# Minibinder design against a bacterial DUF3224 domain-containing protein

Target sequence: MHASGTFDVKLAPQPPAPGTEPAGLGRLSIDKRFHGDLEATSLGEMLSAGTEVPGSAGYVAIERVTGTLHGREGSFVLMHYGLMERGTPGLRVSVVPDSGTGALEGIRGELTILIEQGRHEYGFEYELP

Starting binder sequence: QNSEFSFFEKILVALNSERIQKKYEGNEKYDELFEKVEKMLNEAKGVEDKKDREKLVKKYKKEVEKAFEDLKDELAELVNLIRLLLML

Predicted complex (target, then binder):
């Protein structure tokens, strides 16, 4: 099944975990609003690592999405694995197994993010039992 | 709605990162970029007409993206972090 739409995102800095400061990682909270086939909000966190090489960096994130997907109410968790290698992006966003609740119990899927002219669009390929 | 200023707000999140501020302390290009982005956001927020504001935001996005290409070697860690935040 395919769902599509847009989202808005707010990021806020968070202090690193105590004792991890020498690692030089970034930590942010995530707060999103999804529009379209997925009408939902999400809360989550991001950890990032930059480098001195132009276009090379990485992040991981995890966020709980709560709302309605094609009229089905519930929640699920998305996990991000994002890399840039000298300007080439690679992003994978997957549903955490068995994270679905309510009418979304058993959901599996992969989410894509496309940014056109500053607009965040998503595509979501998903399955239900 | 709305995240019409989200692009600039994410850039300011990166610019205000403690690690980035320490790394680029005293760097003129970092200071100039920071002031430029702050000014652009404040000016765009001051435009009352929606169509005029959208045009200005679009124009400023292009100028900032050009600046990133010009600064990617000198301010690599900052530009990299900005690019990551824009992926979210």
């Amino acid at each position: 099944m395919h769902a599509s739409g847009t989202f808005d995102v707010k990021l806020a800095p968070q202090p690193p975990a105590p004792g991890t400061e020498p690692a030089g990682l970034g930590r942010l909270s995530i707060d999103k609003r999804f529009h379209g086939d997925l009408e939902a909000t999400s809360l989550g966190e991001m950890l990032s690592a930059g480098t001195e090489v132009p276009g090379s960096a990485g992040y991981v994130a995890i966020e709980r999405v709560t709302g309605t997907l094609h009229g089905r109410e519930g929640s699920f968790v998305l996990m991000h694995y994002g890399l840039m290698e000298r300007g080439t992006p690679g992003l994978r966003v997957s549903v955490v197994p068995d994270s679905g609740t309510g009418a979304l119990e058993g959901i599996r899927g992969e989410l894509t993010i496309l940014i056109e002219q500053g607009r965040h669009e998503y595509g979501f390929e998903y399955e239900l039992p | 709605q709305n995240s019409e200023f989200s692009f600039f707000e994410k850039i300011l999140v990166a610019l205000n990162s403690e690690r980035i501020q320490k790394k680029y302390e005293g760097n003129e290009k970092y200071d100039e970029l920071f002031e430029k982005v702050e000014k652009m956001l404040n000016e765009a927020k001051g435009v009352e007409d929606k169509k005029d504001r959208e045009k200005l935001v679009k124009k400023y996005k292009k100028e900032v993206e050009k600046a990133f290409e010009d600064l990617k070697d000198e301010l690599a860690e900052l530009v990299n972090l900005i690019r990551l935040l824009l992926m979210l």

The structures were computed rather than measured, as was every verdict on whether a swap strengthened, weakened or maintained binding.

## The binder's C-terminus and helix 4

Round 1 made the swaps K23Y/K72N/L88E and ranked far lower than the starting design, which remained the running best. The variant could not be placed on the target with confidence. The binder's last residue, L88, had rested against target L11, M46 and Y59, where a charged glutamate probably fitted poorly. Replacing loop residue K23 also removed a salt bridge to target E52, while K72 in helix 3 had only grazed target P54.

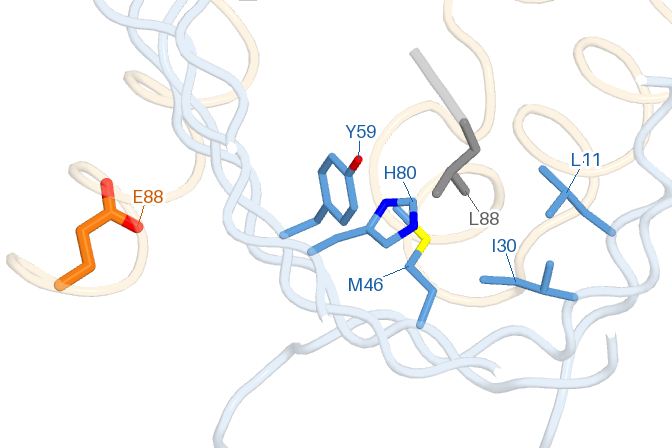
L88E, with the variant laid onto the earlier design's pose, near target L11, M46 and Y59 (old side chain gray, new one orange, target residues blue). Only one of the repeated predictions is pictured each time, with dashes for its possible hydrogen bonds; the text counts only contacts that most of the models share.

In round 2, D73Y/R83K/L88I ranked higher and became the running best. Isoleucine kept the nonpolar contacts with target L11, M46 and Y59, though a backbone hydrogen bond to target K32 disappeared. In helix 3, Y73 packed against target P54, which aspartate had hardly reached, and K83 in helix 4 lay against target M84 as arginine had. Aromatic rings pair well with proline, a plausible source of the gain, but no swap was tested alone.

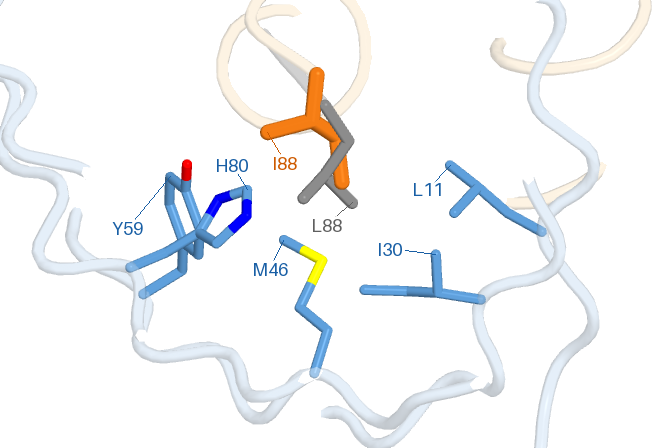
L88I among target L11, I30, M46, Y59 and H80.

N2W/L81K/I88M ranked lower in round 3. Near the binder's N-terminus, W2 spread over target residues 8–10 and 31–33, and M88 added target I30 to isoleucine's partners. K81 in helix 4 remained at the fringe of the interface. These mostly expanded contacts did not explain the decline.

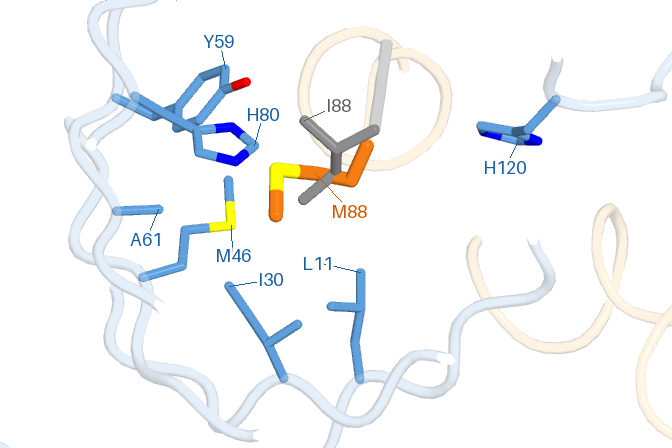
I88M with target L11, I30, M46 and Y59.

Round 4, R19Q/N80Q/I88S, fell far lower in the ranking and yielded no reliable binding pose. R19 in helix 1 had hydrogen-bonded to the backbone of target G24, and N80 in helix 4 to the backbone of target T51, V53, G55 and S56. A longer glutamine may have strained that network, while serine offered little to the nonpolar patch around binder position 88.

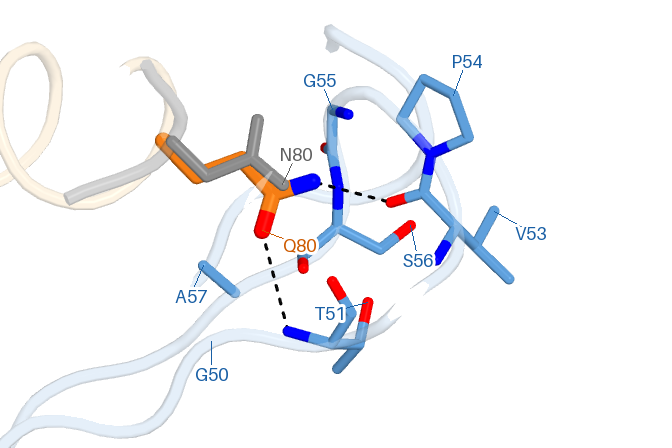
N80Q beside target T51, V53, G55 and S56.

With S6E/I88H, round 5 ranked far below the running best. E6 in helix 1 gained a hydrogen bond to target H120. H88 met target I30, Y59 and H80 but left L11 and M46, suggesting that a polar ring was a poor substitute for isoleucine's hydrocarbon.

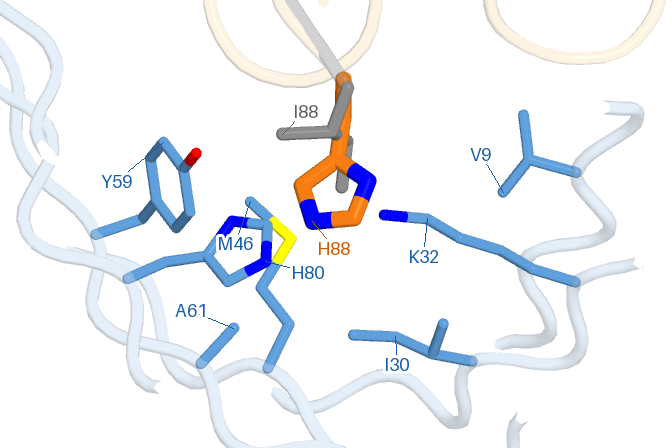
I88H near target I30, M46, Y59 and H80.

Round 6 tried L81F/K83E/I88F, which ranked lower. F81 reached target L28, and E83 stayed against target M84 despite the reversed charge. F88 kept isoleucine's partners and added target V9, I30, K32, A61 and H80, but binder K10 lost its packing on target L11. The larger ring may have crowded the site, though either accompanying swap could have been responsible.

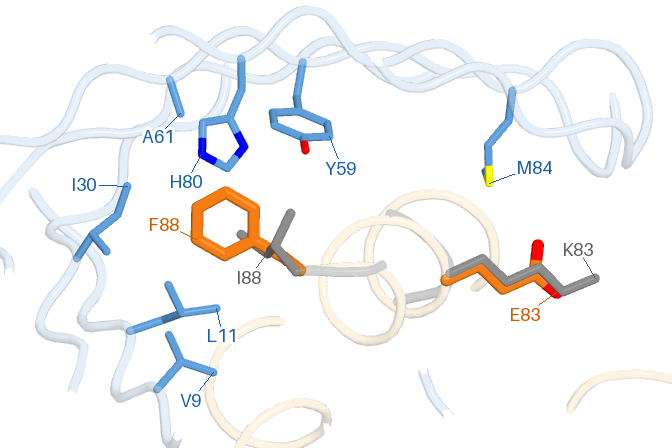
I88F and K83E with target V9, L11, I30, Y59 and M84.

## The target's strands and the loop around P54

K10N/R19M/L85I left the rank about unchanged in round 7 and was not kept. In helix 1, N10 traded a hydrogen bond to target H120 for bonds to the backbone of target V9 and L11, while M19 touched target G24 without arginine's hydrogen bond. I85 in helix 4 held target L11 and L28 but lost M46. Gains and losses may have cancelled.

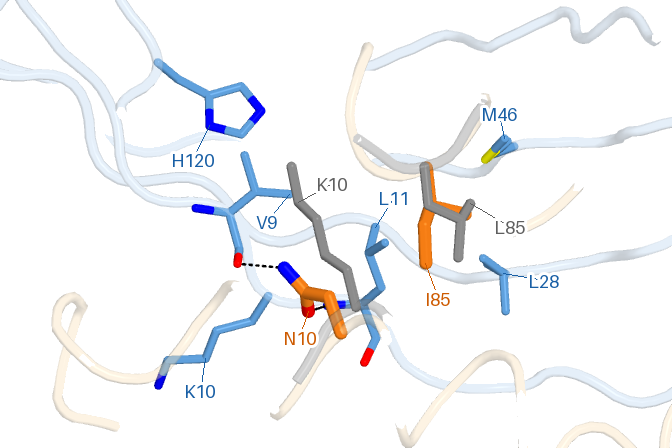
K10N and L85I near target V9, L11, L28, M46 and H120.

Round 8 introduced A76R/L84F and ranked far lower. No trustworthy pose emerged. In helix 4, A76 had sat against target E52, and L84 across target A57, G58, Y59 and M84. Both replacements were bulkier and may have hindered a close approach, even though arginine's charge complemented the target glutamate.

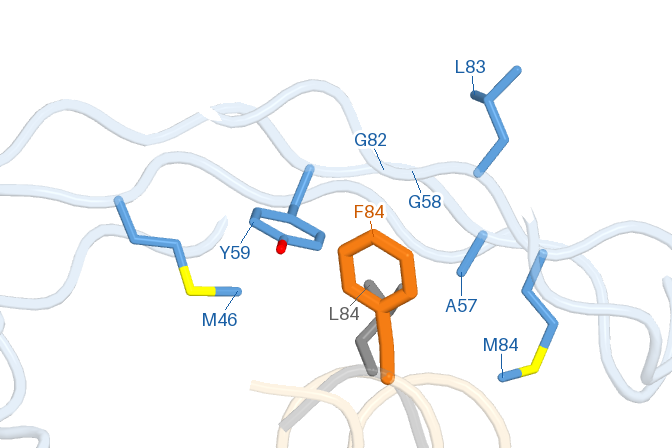
L84F by target A57, G58, Y59 and M84.

A lower rank followed K10R/L81Y/I88N in round 9. R10 preserved the hydrogen bond to target H120 but not the packing on L11, and Y81 only brushed the target. N88 hydrogen-bonded to target Y59 while giving up L11 and M46. As with histidine, polar contacts seemed a poor exchange for nonpolar ones here.

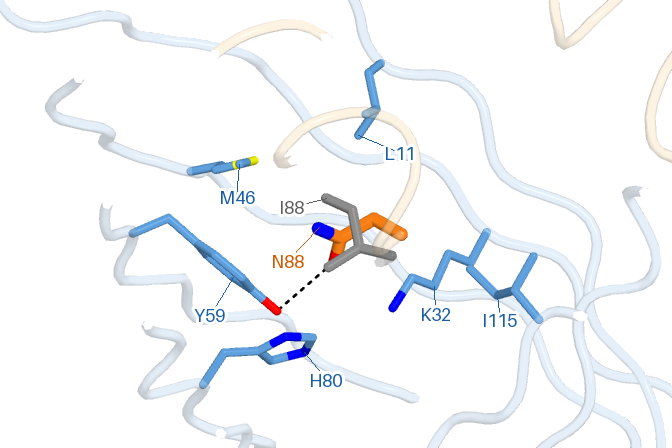
I88N with target L11, M46 and Y59.

Y73L/L84G, in round 10, ranked far lower. The model found no dependable placement for it. Leucine replaced the ring that had lain on target P54. Glycine removed the side chain covering target A57, G58, Y59 and M84, probably leaving a gap, and it also tends to destabilize helices.

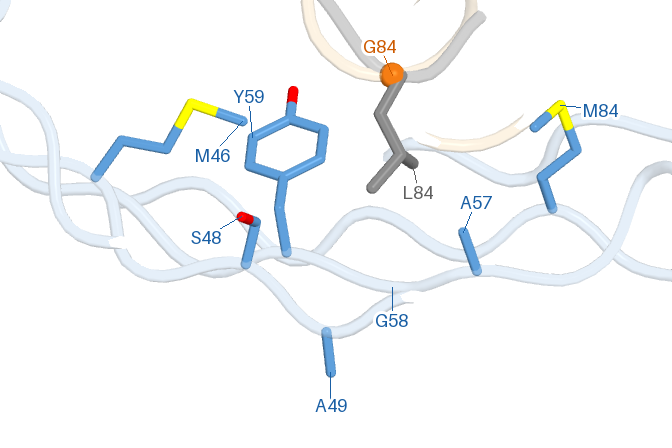
L84G near target A57, G58, Y59 and M84.

## The binder's N-terminus, helix 1 and helix 4

Round 11 brought S3N/L15F/Y60S, which ranked higher and took over as the running best. In the N-terminal loop, serine had scarcely met the target, whereas N3 hydrogen-bonded to target D8 and the backbone of F7 and V9, and packed against D8 and H120. An amide both donates and accepts hydrogen bonds, which suits an exposed strand edge. Binder positions 15 and 60 had no lasting target contact before or after, but could have contributed through the fold.

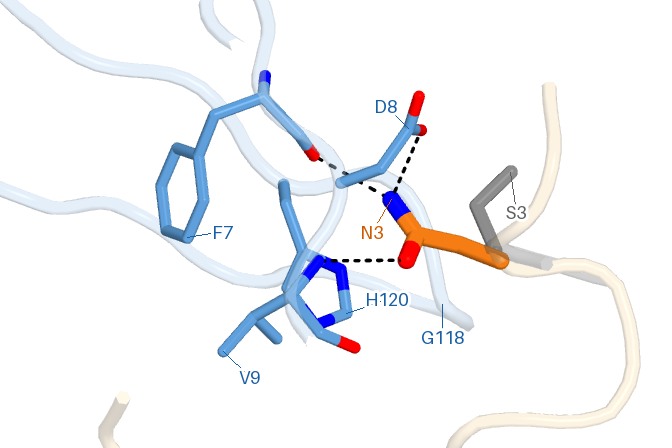
S3N alongside target F7, D8, V9 and H120.

The swaps Q1S/N16R/K83Y ranked lower in round 12. S1 gained a hydrogen bond to target D8, while R16 in helix 1 lost asparagine's slight contact with target P13. Y83 still lay against target M84, and binder N3 came away from target H120. These small shifts identified no clear cause.

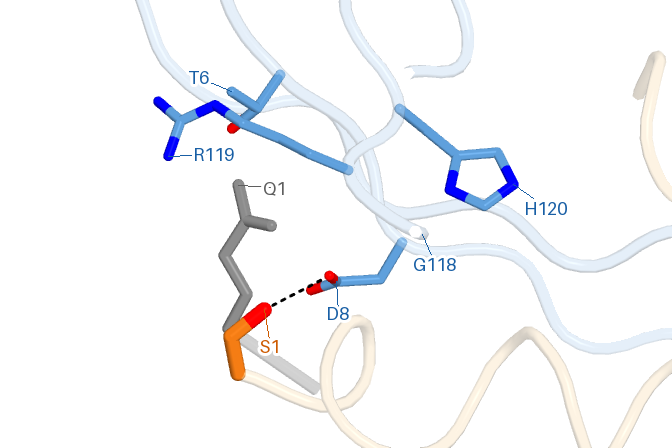
Q1S near target T6 and D8.

Round 13 combined N80D/K83D/L84M and landed far lower. D80 kept backbone hydrogen bonds to target T51 and G55 but lost those to V53 and S56, consistent with aspartate lacking asparagine's donor group. D83 still touched target M84, and the binder's new methionine retained leucine's partners and added target S48. Binder N3 also lost its bonds to target F7 and D8.

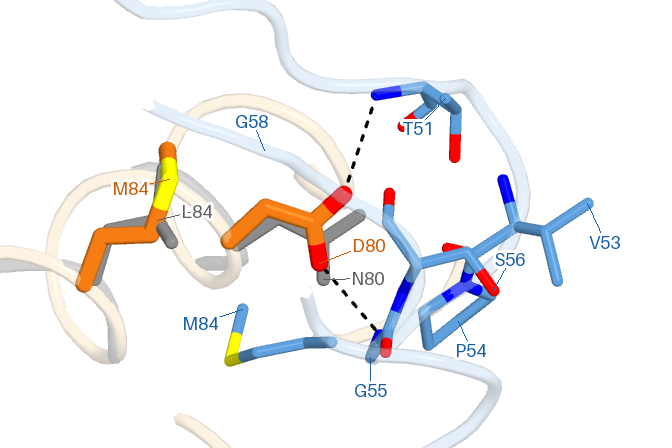
N80D and L84M with target T51, V53, G55, S56 and M84.

Q1S/E18Q ranked about level in round 14 and was set aside. Neither residue at binder position 1 engaged the target steadily, and Q18 in helix 1 turned a glancing contact with target P15 into packing. Both swaps appeared peripheral.

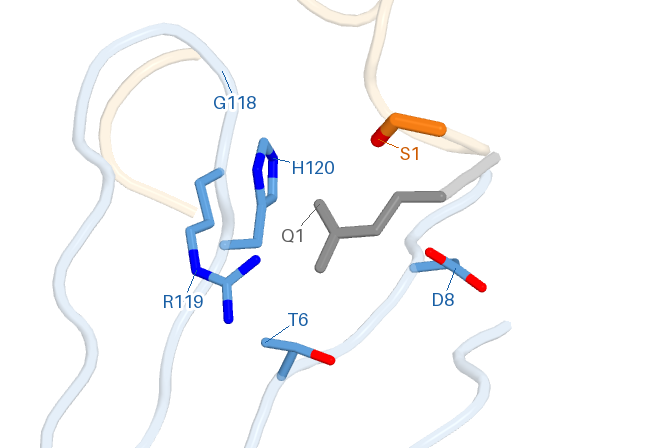
Q1S in the vicinity of target T6, D8 and G118.

In round 15, Q1R/N16E/N80Q ranked lower. R1 formed a salt bridge with target D31, and E16 packed against target P13. Q80 held three of asparagine's four backbone partners but lost target G55, and binder A76 separated from target E52. Glutamine could thus be accommodated, though apparently with a poorer match to the loop.

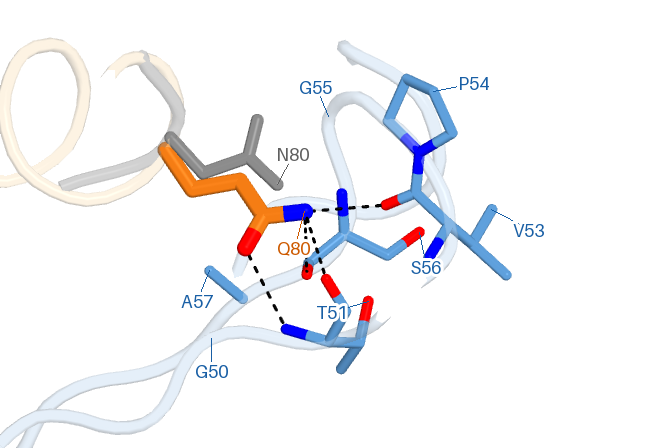
N80Q next to target T51, V53, G55 and S56.

Round 16 placed R19Y/L86V lower than the running best. Y19 touched target G24 as arginine had, and V86 in helix 4 gained a backbone hydrogen bond to target H120. Binder N2 and N3 lost some contacts with target F7 and D8. Valine's weak helix preference may have mattered, but the contacts offered no firm explanation.

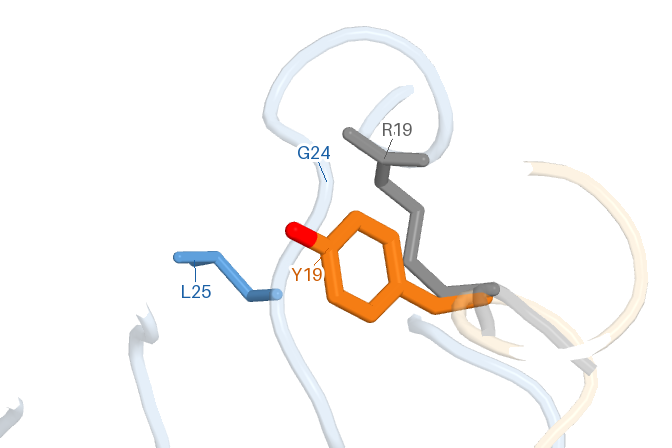
R19Y beside target G24 and L25.

Q1S/N2F/G26D made little difference to the rank in round 17 and was not adopted. S1 hydrogen-bonded to target T6, D8 and H35, while F2 packed on target G118 and R119 in place of D8. Binder N3 lost its contacts with target F7 and D8, so the N-terminus seemed to exchange one arrangement for a comparable one. Binder loop residue 26 made no consistent target contact in either form.

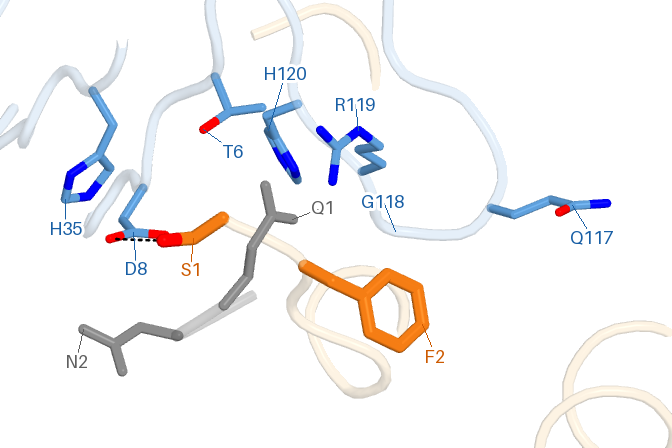
Q1S and N2F with target T6, D8, H35, G118 and R119.

Round 18, N16R/E18M, ranked higher and became the running best. R16 packed against target P13, while M18 had no persistent target contact. Nearby, binder I20 gained target P13 and Q14, and binder Q21 gained target L25, although N3 lost its bonds to target F7 and D8. This region may have settled closer to the target. N16R had made no such contact in round 12, so its effect appeared to depend on the accompanying swaps.

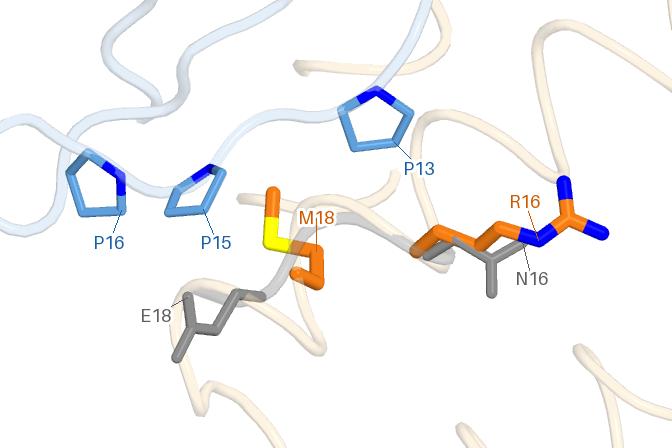
N16R and E18M by target P13, P15 and P16.

E77A/L84F/M87F ranked lower in round 19. All three swaps lay in helix 4. A77 removed a like-charge pairing with target E52 but also most of the contact with T51. F84 kept leucine's partners and added target G82 and L83, while F87 moved from target M84 and P89 to L91, I113 and I115. The two rings may have shifted the helix, since binder N80 lost its packing on target P54.

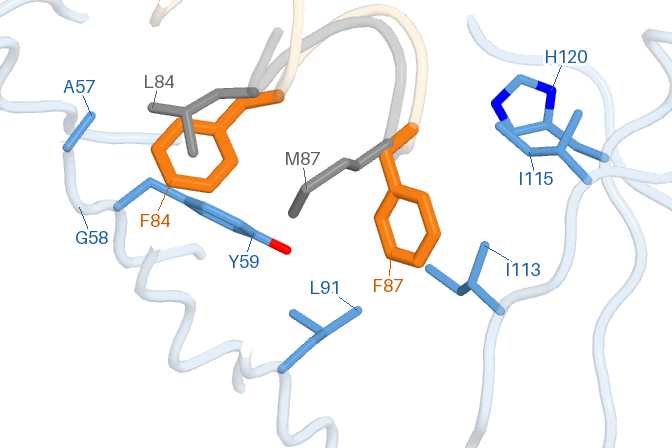
L84F and M87F with target A57, G58, Y59, L91, I113 and I115.

## The overall interface

The round 18 design was the best overall, ranking far higher than the start with a confidently predicted interface. It carried S3N/L15F/N16R/E18M/Y60S/D73Y/R83K/L88I.

Final binder sequence: QNNEFSFFEKILVAFRSMRIQKKYEGNEKYDELFEKVEKMLNEAKGVEDKKDREKLVKKSKKEVEKAFEDLKYELAELVNLIKLLLMI

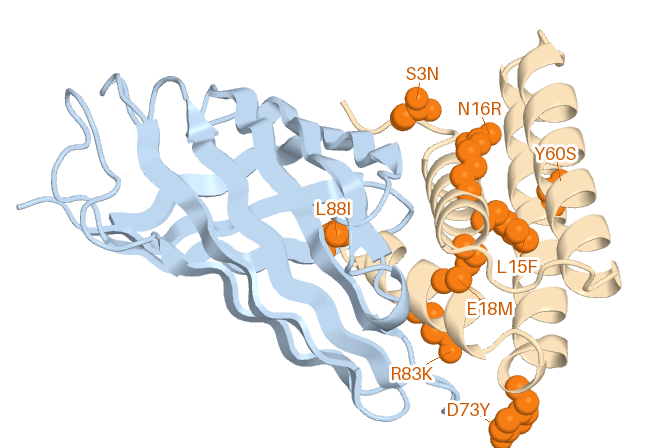
The whole final complex, with the target pale blue, the binder pale orange and side chains that differ from the start as orange spheres.

The predictions favored an interface built on helix 4 and the C-terminus, though swaps always came in groups, so preferences at single positions were inferred. Binder N80 supplied a short amide for the backbone of target T51, V53, G55 and S56. Medium-sized aliphatic side chains suited the nonpolar surface: L84 over target residues 57–59 and M84, L85 against L11, L28 and M46, and I88 against M46 and Y59.

Around that core, the predictions favored a ring at binder position 73 against target P54, a hydrogen-bonding side chain at 10, and packing from V13, R16 and I20 around target P13. The N-terminal contacts came and went, and looked less essential.

The modelled outcomes argued against polar or charged residues at binder position 88, glutamine or aspartate at 80, and glycine, methionine or phenylalanine at 84. Larger hydrophobic residues at 88 also appeared only in lower-ranked designs, despite reaching more of the target.